Designing a nanobody against an MbtH protein

The target is an MbtH protein from Streptomycetaceae.

Target sequence: MTVEDTRWSVVINDEEQYSIWAAGRDVPVGWRIVRVDGVDVEGSREDCLAHIERVWTDMRPKSLRDRLARRAEAEARQSAARPSAS

Starting nanobody, numbered sequentially along the chain: QVQLVESGGGSVQAGGSLRLSCAASGSSISYYNFGWYRQAPGKQRELVAAIAFGGNTNYADFVKGRFTISRDNAKNTVYLQMNSLKPEDTAVYYCKATTLILDSSGGAYDYWGQGTQVTVSS

In silico complex, binder last:
Amino acid sequence: MTVEDTRWSVVINDEEQYSIWAAGRDVPVGWRIVRVDGVDVEGSREDCLAHIERVWTDMRPKSLRDRLARRAEAEARQSAARPSAS
Amino acid sequence: QVQLVESGGGSVQAGGSLRLSCAASGSSISYYNFGWYRQAPGKQRELVAAIAFGGNTNYADFVKGRFTISRDNAKNTVYLQMNSLKPEDTAVYYCKATTLILDSSGGAYDYWGQGTQVTVSS
């Protein structure tokens, strides 16, 4: 039986990576509080981790995902620009 | 705070299989994301597979269904099953753990193992 749990917030960075952060302190540079319908996602540590488990399904950093997408688009453009086979 | 030891590497013929293990100590892995990375001589370290604390997985495109990452929280261990190995899979394989709990400096802490060599002969 415990006296208190720290209240936590779910935070996200520009790479779309998630973490939890103790509530009541300024969020570190590069991170922001996750909101759903304008409401901060916060609660017990367990509740915050459960939210992350539900929503974070692609753990690759956004910058990597974007680079891969740009490469695939460039390759498709090159293929479309060549009218002859093989 | 968490220490990682990779094992299961070795030499194998092309088409063979190996199972890598990443045994963690010092903390439960329940609230860590894990990744397997590899580095061949003269190349940059690259992600092979990742597994979230809740079990969701992601793979690099070059894996093409040949590898499977898994975790066993009760044994505090993460695995990489590697099938249909090719000579280009030859590299040192590293386990990485990243905590979900953001520290005061704004960084999630990454912890690395020392690596295990995988050598695939043609």

All structures and changes in binding here come from prediction, not measurement.

1. What does I51->L/A52->D/D103->A do, when binder A52 rests on target M59, I51 grazes that methionine and D103 grazes target W21? The calculation strongly disfavors it and cannot place the variant reliably. Burying a charge beside methionine may be costly, though the three swaps cannot be separated.

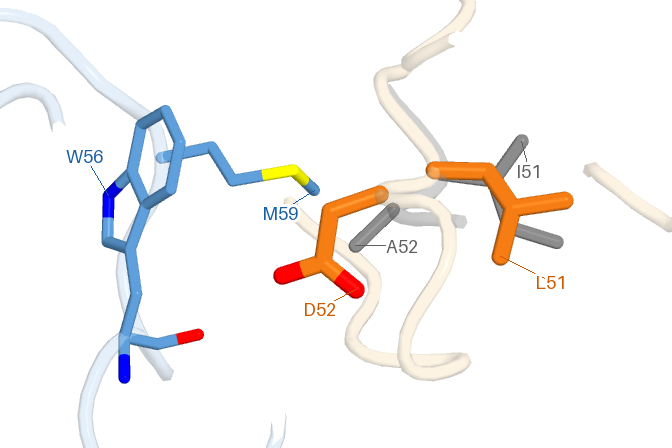
A52->D/I51->L laid onto the earlier pose near target W56 and M59, with old side chains gray, new ones orange and target residues blue. These views use one predicted model apiece and draw its polar contacts as dashes; a bond that most other predictions lack is treated as absent in the text.

2. How does S28->D/D103->G/A108->R fare, given that binder S28 and A108 have no steady contact and D103 only brushes target W21? It ranks worse than the starting design. Its pose is uncertain, so contacts offer no explanation, although glycine might loosen the CDR3 loop.

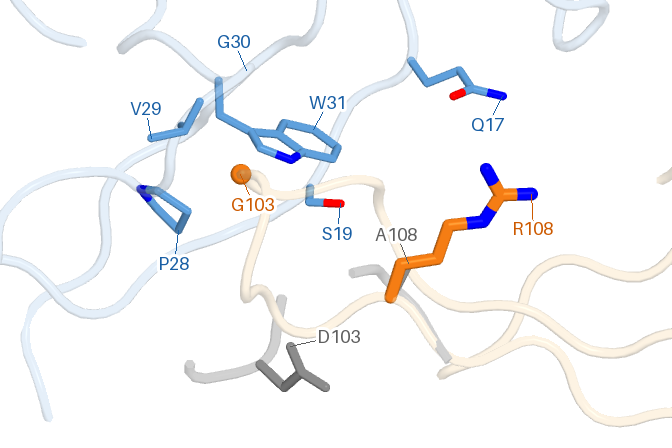
D103->G/A108->R laid onto the earlier pose near target S19, P28 and W31.

3. Binder Y31 lies against target L49, and A52 against target M59, so what follows from Y31->F/A52->M? The ranking hardly moves. The pose shifts, with F31 still on target L49 and M52 reaching target W56 as well as M59. The extra nonpolar contact seems to bring no net gain in this pairing.

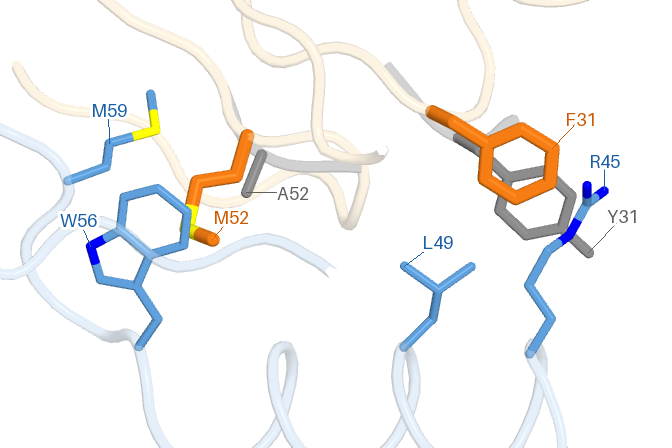
A52->M/Y31->F with target R45, L49, W56 and M59.

4. What about A52->S alone, at the same spot against target M59? It comes out ahead in the prediction and becomes the running best. S52 keeps that contact and hydrogen-bonds to target E53. The pose shifts, bringing binder N33 onto target M59 and binder L47 onto target R60. A small hydroxyl probably suits the site because it can reach the carboxylate without crowding the methionine.

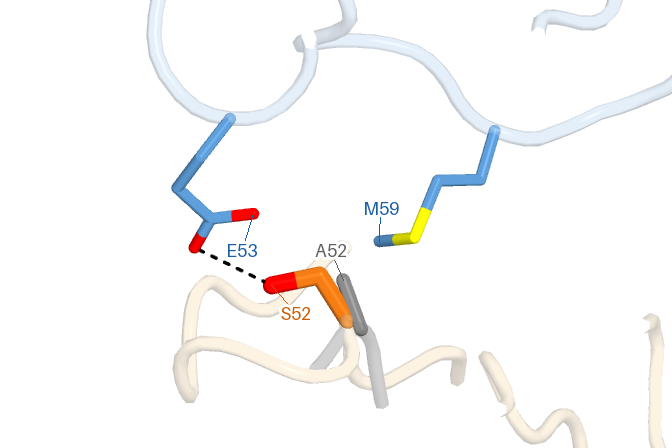
A52->S with target E53 and M59.

5. What is the effect of L100->V/I101->V/A108->D, where binder L100 touches target L49 and I52, I101 touches target W8, I20 and R45, and A108 has no steady partner? It ranks far worse than the running best. V100 keeps its backbone bond to target I20 but loses the packing, and V101 retains only target W8 and I20. Both lose backbone bonds to target S19, and binder A50 leaves target M59. Valine may be too short for this surface, though the added charge could also matter.

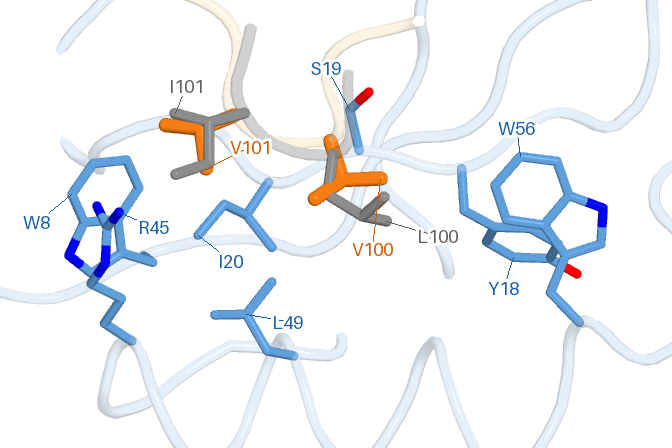
L100->V/I101->V with target W8, S19, I20, R45 and L49.

6. With binder G55 skimming target E53 and S104 hydrogen-bonded to target R25, what happens after G55->H/S104->R? The predicted effect is strongly negative, and no dependable pose emerges. The new arginine might repel target R25, but this trial isolates neither swap.

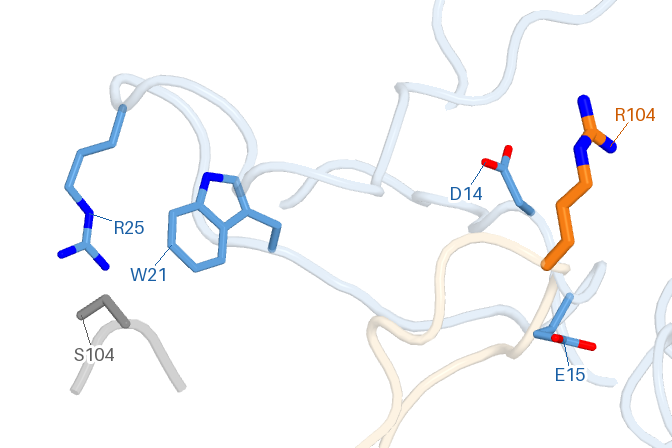
S104->R laid onto the earlier pose near target D14, E15, W21 and R25.

7. Where does I101->V/D103->T land, when binder I101 meets target W8, I20 and R45, and D103 scarcely reaches target W21? It comes out behind in the prediction. V101 again loses target R45 and the backbone bond to target S19, while T103 stays peripheral. The shorter side chain at 101 is a plausible cause, although the aspartate may help shape the loop.

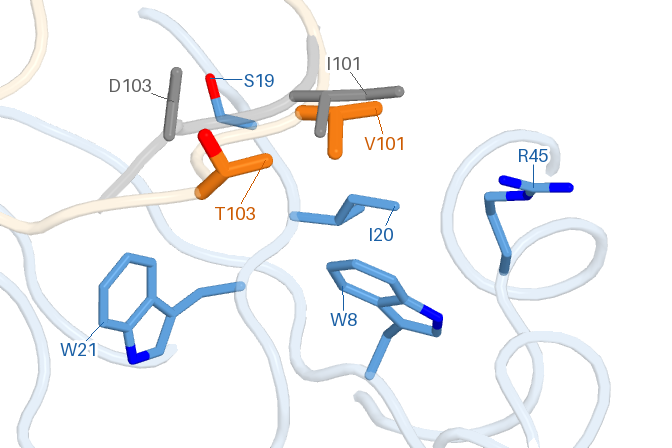
I101->V/D103->T with target W8, S19, I20, W21 and R45.

8. What comes of G55->R/L100->F, replacing a glycine at the edge of target E53 and a leucine against target L49 and I52? The pair is strongly disfavored by the calculation, which finds no trustworthy pose. A rigid ring at 100 may disrupt the backbone pairing with target I20, or the arginine may interfere.

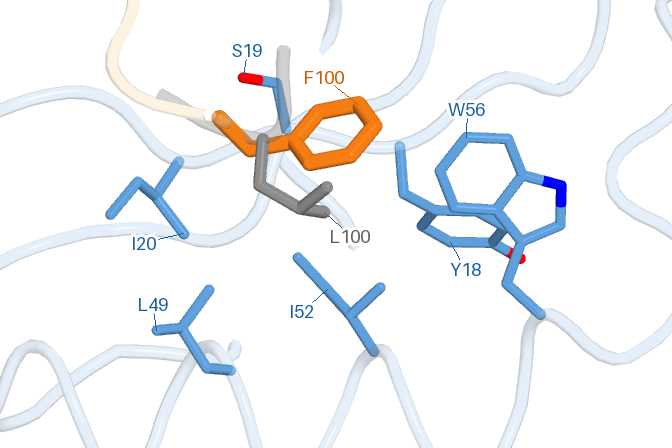
L100->F with target Y18, I20, L49, I52 and W56.

9. And L100->Y by itself, replacing that leucine, whose backbone bonds to target S19 and I20? This ranks far worse, with no reliable placement. Here a single swap is responsible, suggesting that the space beside target L49 accommodates leucine much more readily than a bulky aromatic ring.

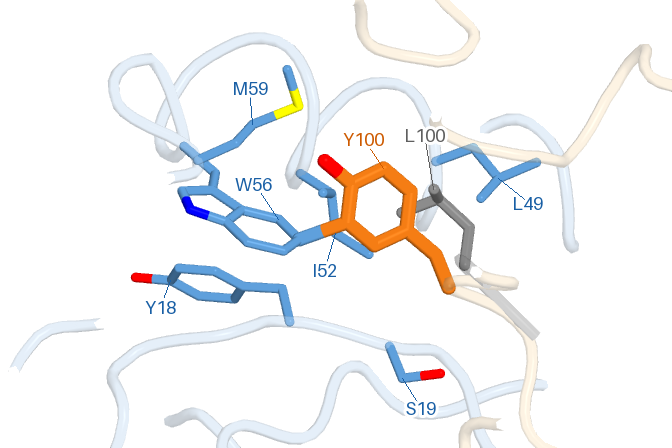
L100->Y with target Y18, S19, L49, I52 and W56.

10. Binder N33 and A50 both touch target M59, and F53 lies on target L49 and E53, so how does N33->M/A50->M/F53->H fare? The calculation favors it, making it the running best. Both methionines contact target M59, with M33 adding target W56 and M50 adding target R60. H53 keeps the old packing and hydrogen-bonds to target E53, as does the backbone of binder G54. Flexible nonpolar chains and a polar ring may together outweigh what is lost: binder L100 leaves target I52, and binder S104 loses its bond to target R25.

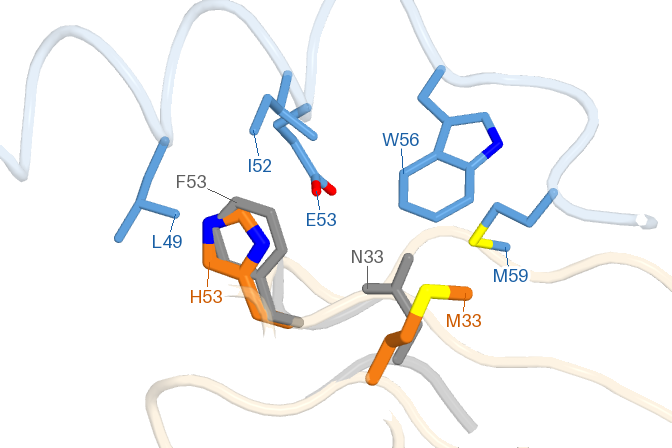
F53->H/N33->M with target L49, E53, W56 and M59.

11. What does L102->K do to a binder position nestled against target S19, W21 and W31? The predicted effect is neutral, and leucine stays. K102 keeps that packing and the backbone pairing with target I20 but loses a backbone bond to target S19, while binder N58 gains contact with target D58. Lysine's long hydrocarbon stem probably stands in for leucine.

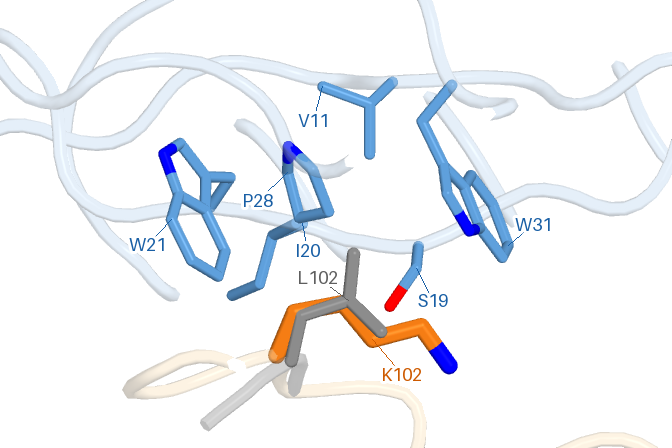
L102->K with target S19, I20, W21 and W31.

12. Binder S104 now rests on target W21, so what does S104->N change? It ranks about level with the running best and is not kept. N104 holds that contact and adds a hydrogen bond to target R25, which may merely replace bonds to water.

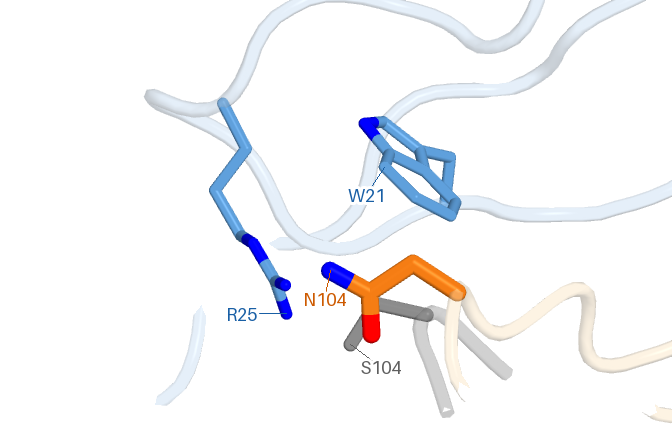
S104->N with target W21 and R25.

13. How about Y31->T/L100->R/S104->A, where binder Y31 covers target R45 and L49, L100 also meets L49, and S104 meets target W21? The predicted effect is negative. R100 keeps target L49, reaches target W56 and bonds to the backbone of target Y18, and binder L102 gains target P28. However, T31 and A104 almost lose touch with the target. Lost packing or a charge in a nonpolar site could explain the result.

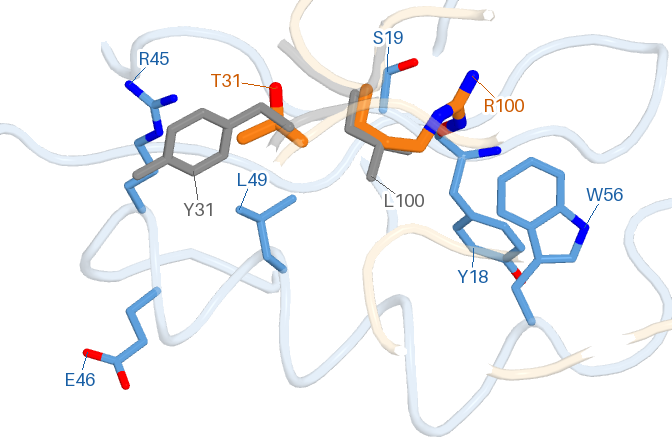
L100->R/Y31->T with target Y18, R45, L49 and W56.

14. What happens with N58->E, when the binder's asparagine touches target M59 and bonds to the backbone of target T57 and M59? The prediction is essentially a tie, so asparagine remains. E58 contacts target D58 and keeps the M59 bond, but loses the T57 bond and brings like charges together. Binder S104 regains its bond to target R25, while binder G54 loses its bond to target E53. These changes seem to cancel.

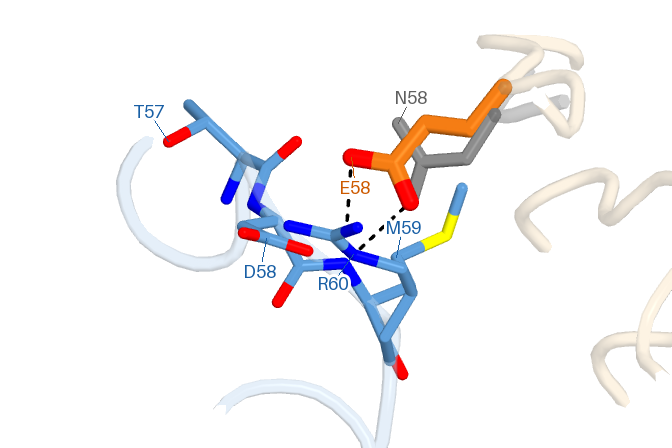
N58->E with target T57, D58, M59 and R60.

15. What results from G55->H/T99->D, given that binder G55 only brushes target E53 and T99 only brushes target S19? It ranks better and becomes the running best. The H55 backbone bonds to target E53, while D99 remains marginal. Binder N58 gains target D58 and binder L102 gains target P28, but hydrogen bonds are lost from binder G54 and N56 to target E53 and from binder L100 to target S19. The loops may settle more comfortably, though the contacts give no clear reason. Histidine's acceptance here points toward S104->R as the problem in trial 6, albeit in a different background.

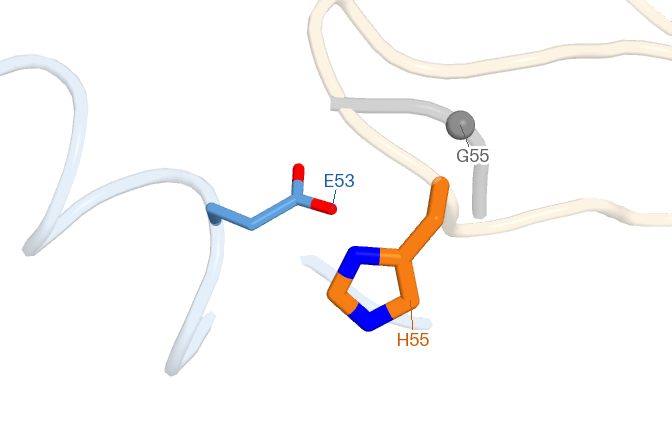
G55->H with target E53.

16. With binder G54 just reaching target E53, and N58 touching target D58 and bonded to the backbone of target T57 and M59, how does G54->L/N58->S do? It is disfavored by the calculation. L54 leans on target E53, and S58 holds target M59 but not T57. Gains elsewhere include hydrogen bonds to target E46 and W56 and a salt bridge from binder D61 to target R60. The losses may matter more, as binder L47 leaves target L64, M50 leaves target R60, and H53 loses a bond to the backbone of target L49.

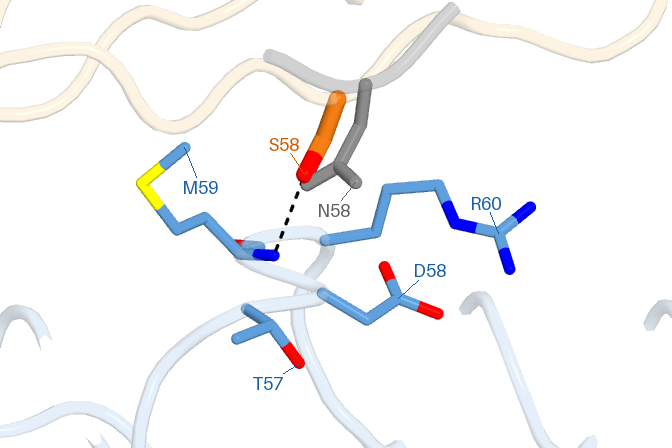
N58->S with target T57, D58, M59 and R60.

17. What does S52->N/D103->N bring, when binder S52 bonds to target E53 and touches target M59, and D103 skims target W21 and P28? It falls behind in the prediction. Both new residues keep the old contacts, while binder H53 gains target I52 and binder N56 loses a backbone bond to target E53. These small changes do not clearly explain the outcome.

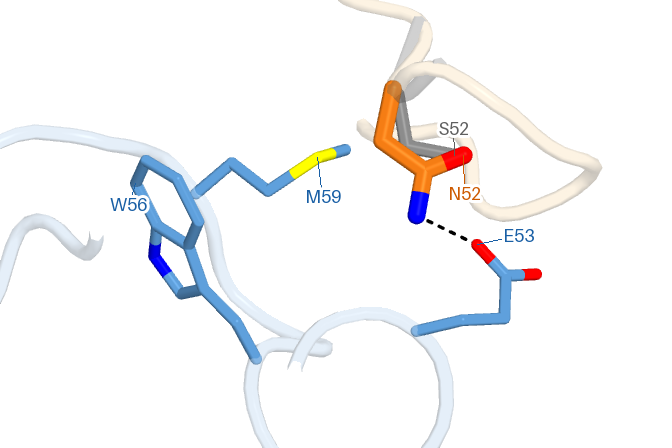
S52->N with target E53, W56 and M59.

The overall best design comes from trial 15 and carries N33->M/A50->M/A52->S/F53->H/G55->H/T99->D. It ranks far better than the start, and its interface is predicted with confidence.

Final sequence: QVQLVESGGGSVQAGGSLRLSCAASGSSISYYMFGWYRQAPGKQRELVAMISHGHNTNYADFVKGRFTISRDNAKNTVYLQMNSLKPEDTAVYYCKATDLILDSSGGAYDYWGQGTQVTVSS

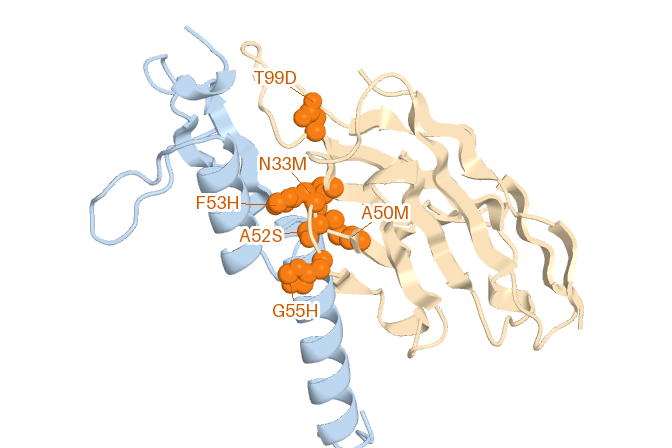
The final complex, with the target pale blue, the binder pale orange and side chains that differ from the start as orange spheres.

The predictions favor a CDR3 whose backbone pairs with target I20 through binder positions 100 and 102. They prefer leucine at 100 against target L49, and probably isoleucine at 101 against target W8 and I20. At 102, either leucine or lysine can cover target W21 and W31. In CDR1, an aromatic residue at 31 maintains contact with target L49.

Around target W56, M59 and R60, the favored design has methionines at binder 33 and 50, with framework L47 on target R60 and L64. Target E53 is met by binder S52, the only gain traced to a single swap, along with H53 and the backbone of H55 and N56. Binder N58 bonds to the target backbone, and glutamate is tolerated in its place.

The predictions argue against tyrosine at binder 100. Less certainly, because the swaps came in groups, they also disfavor valine, phenylalanine or arginine there, valine at 101, aspartate or asparagine at 52, arginine at 104, and replacing D103.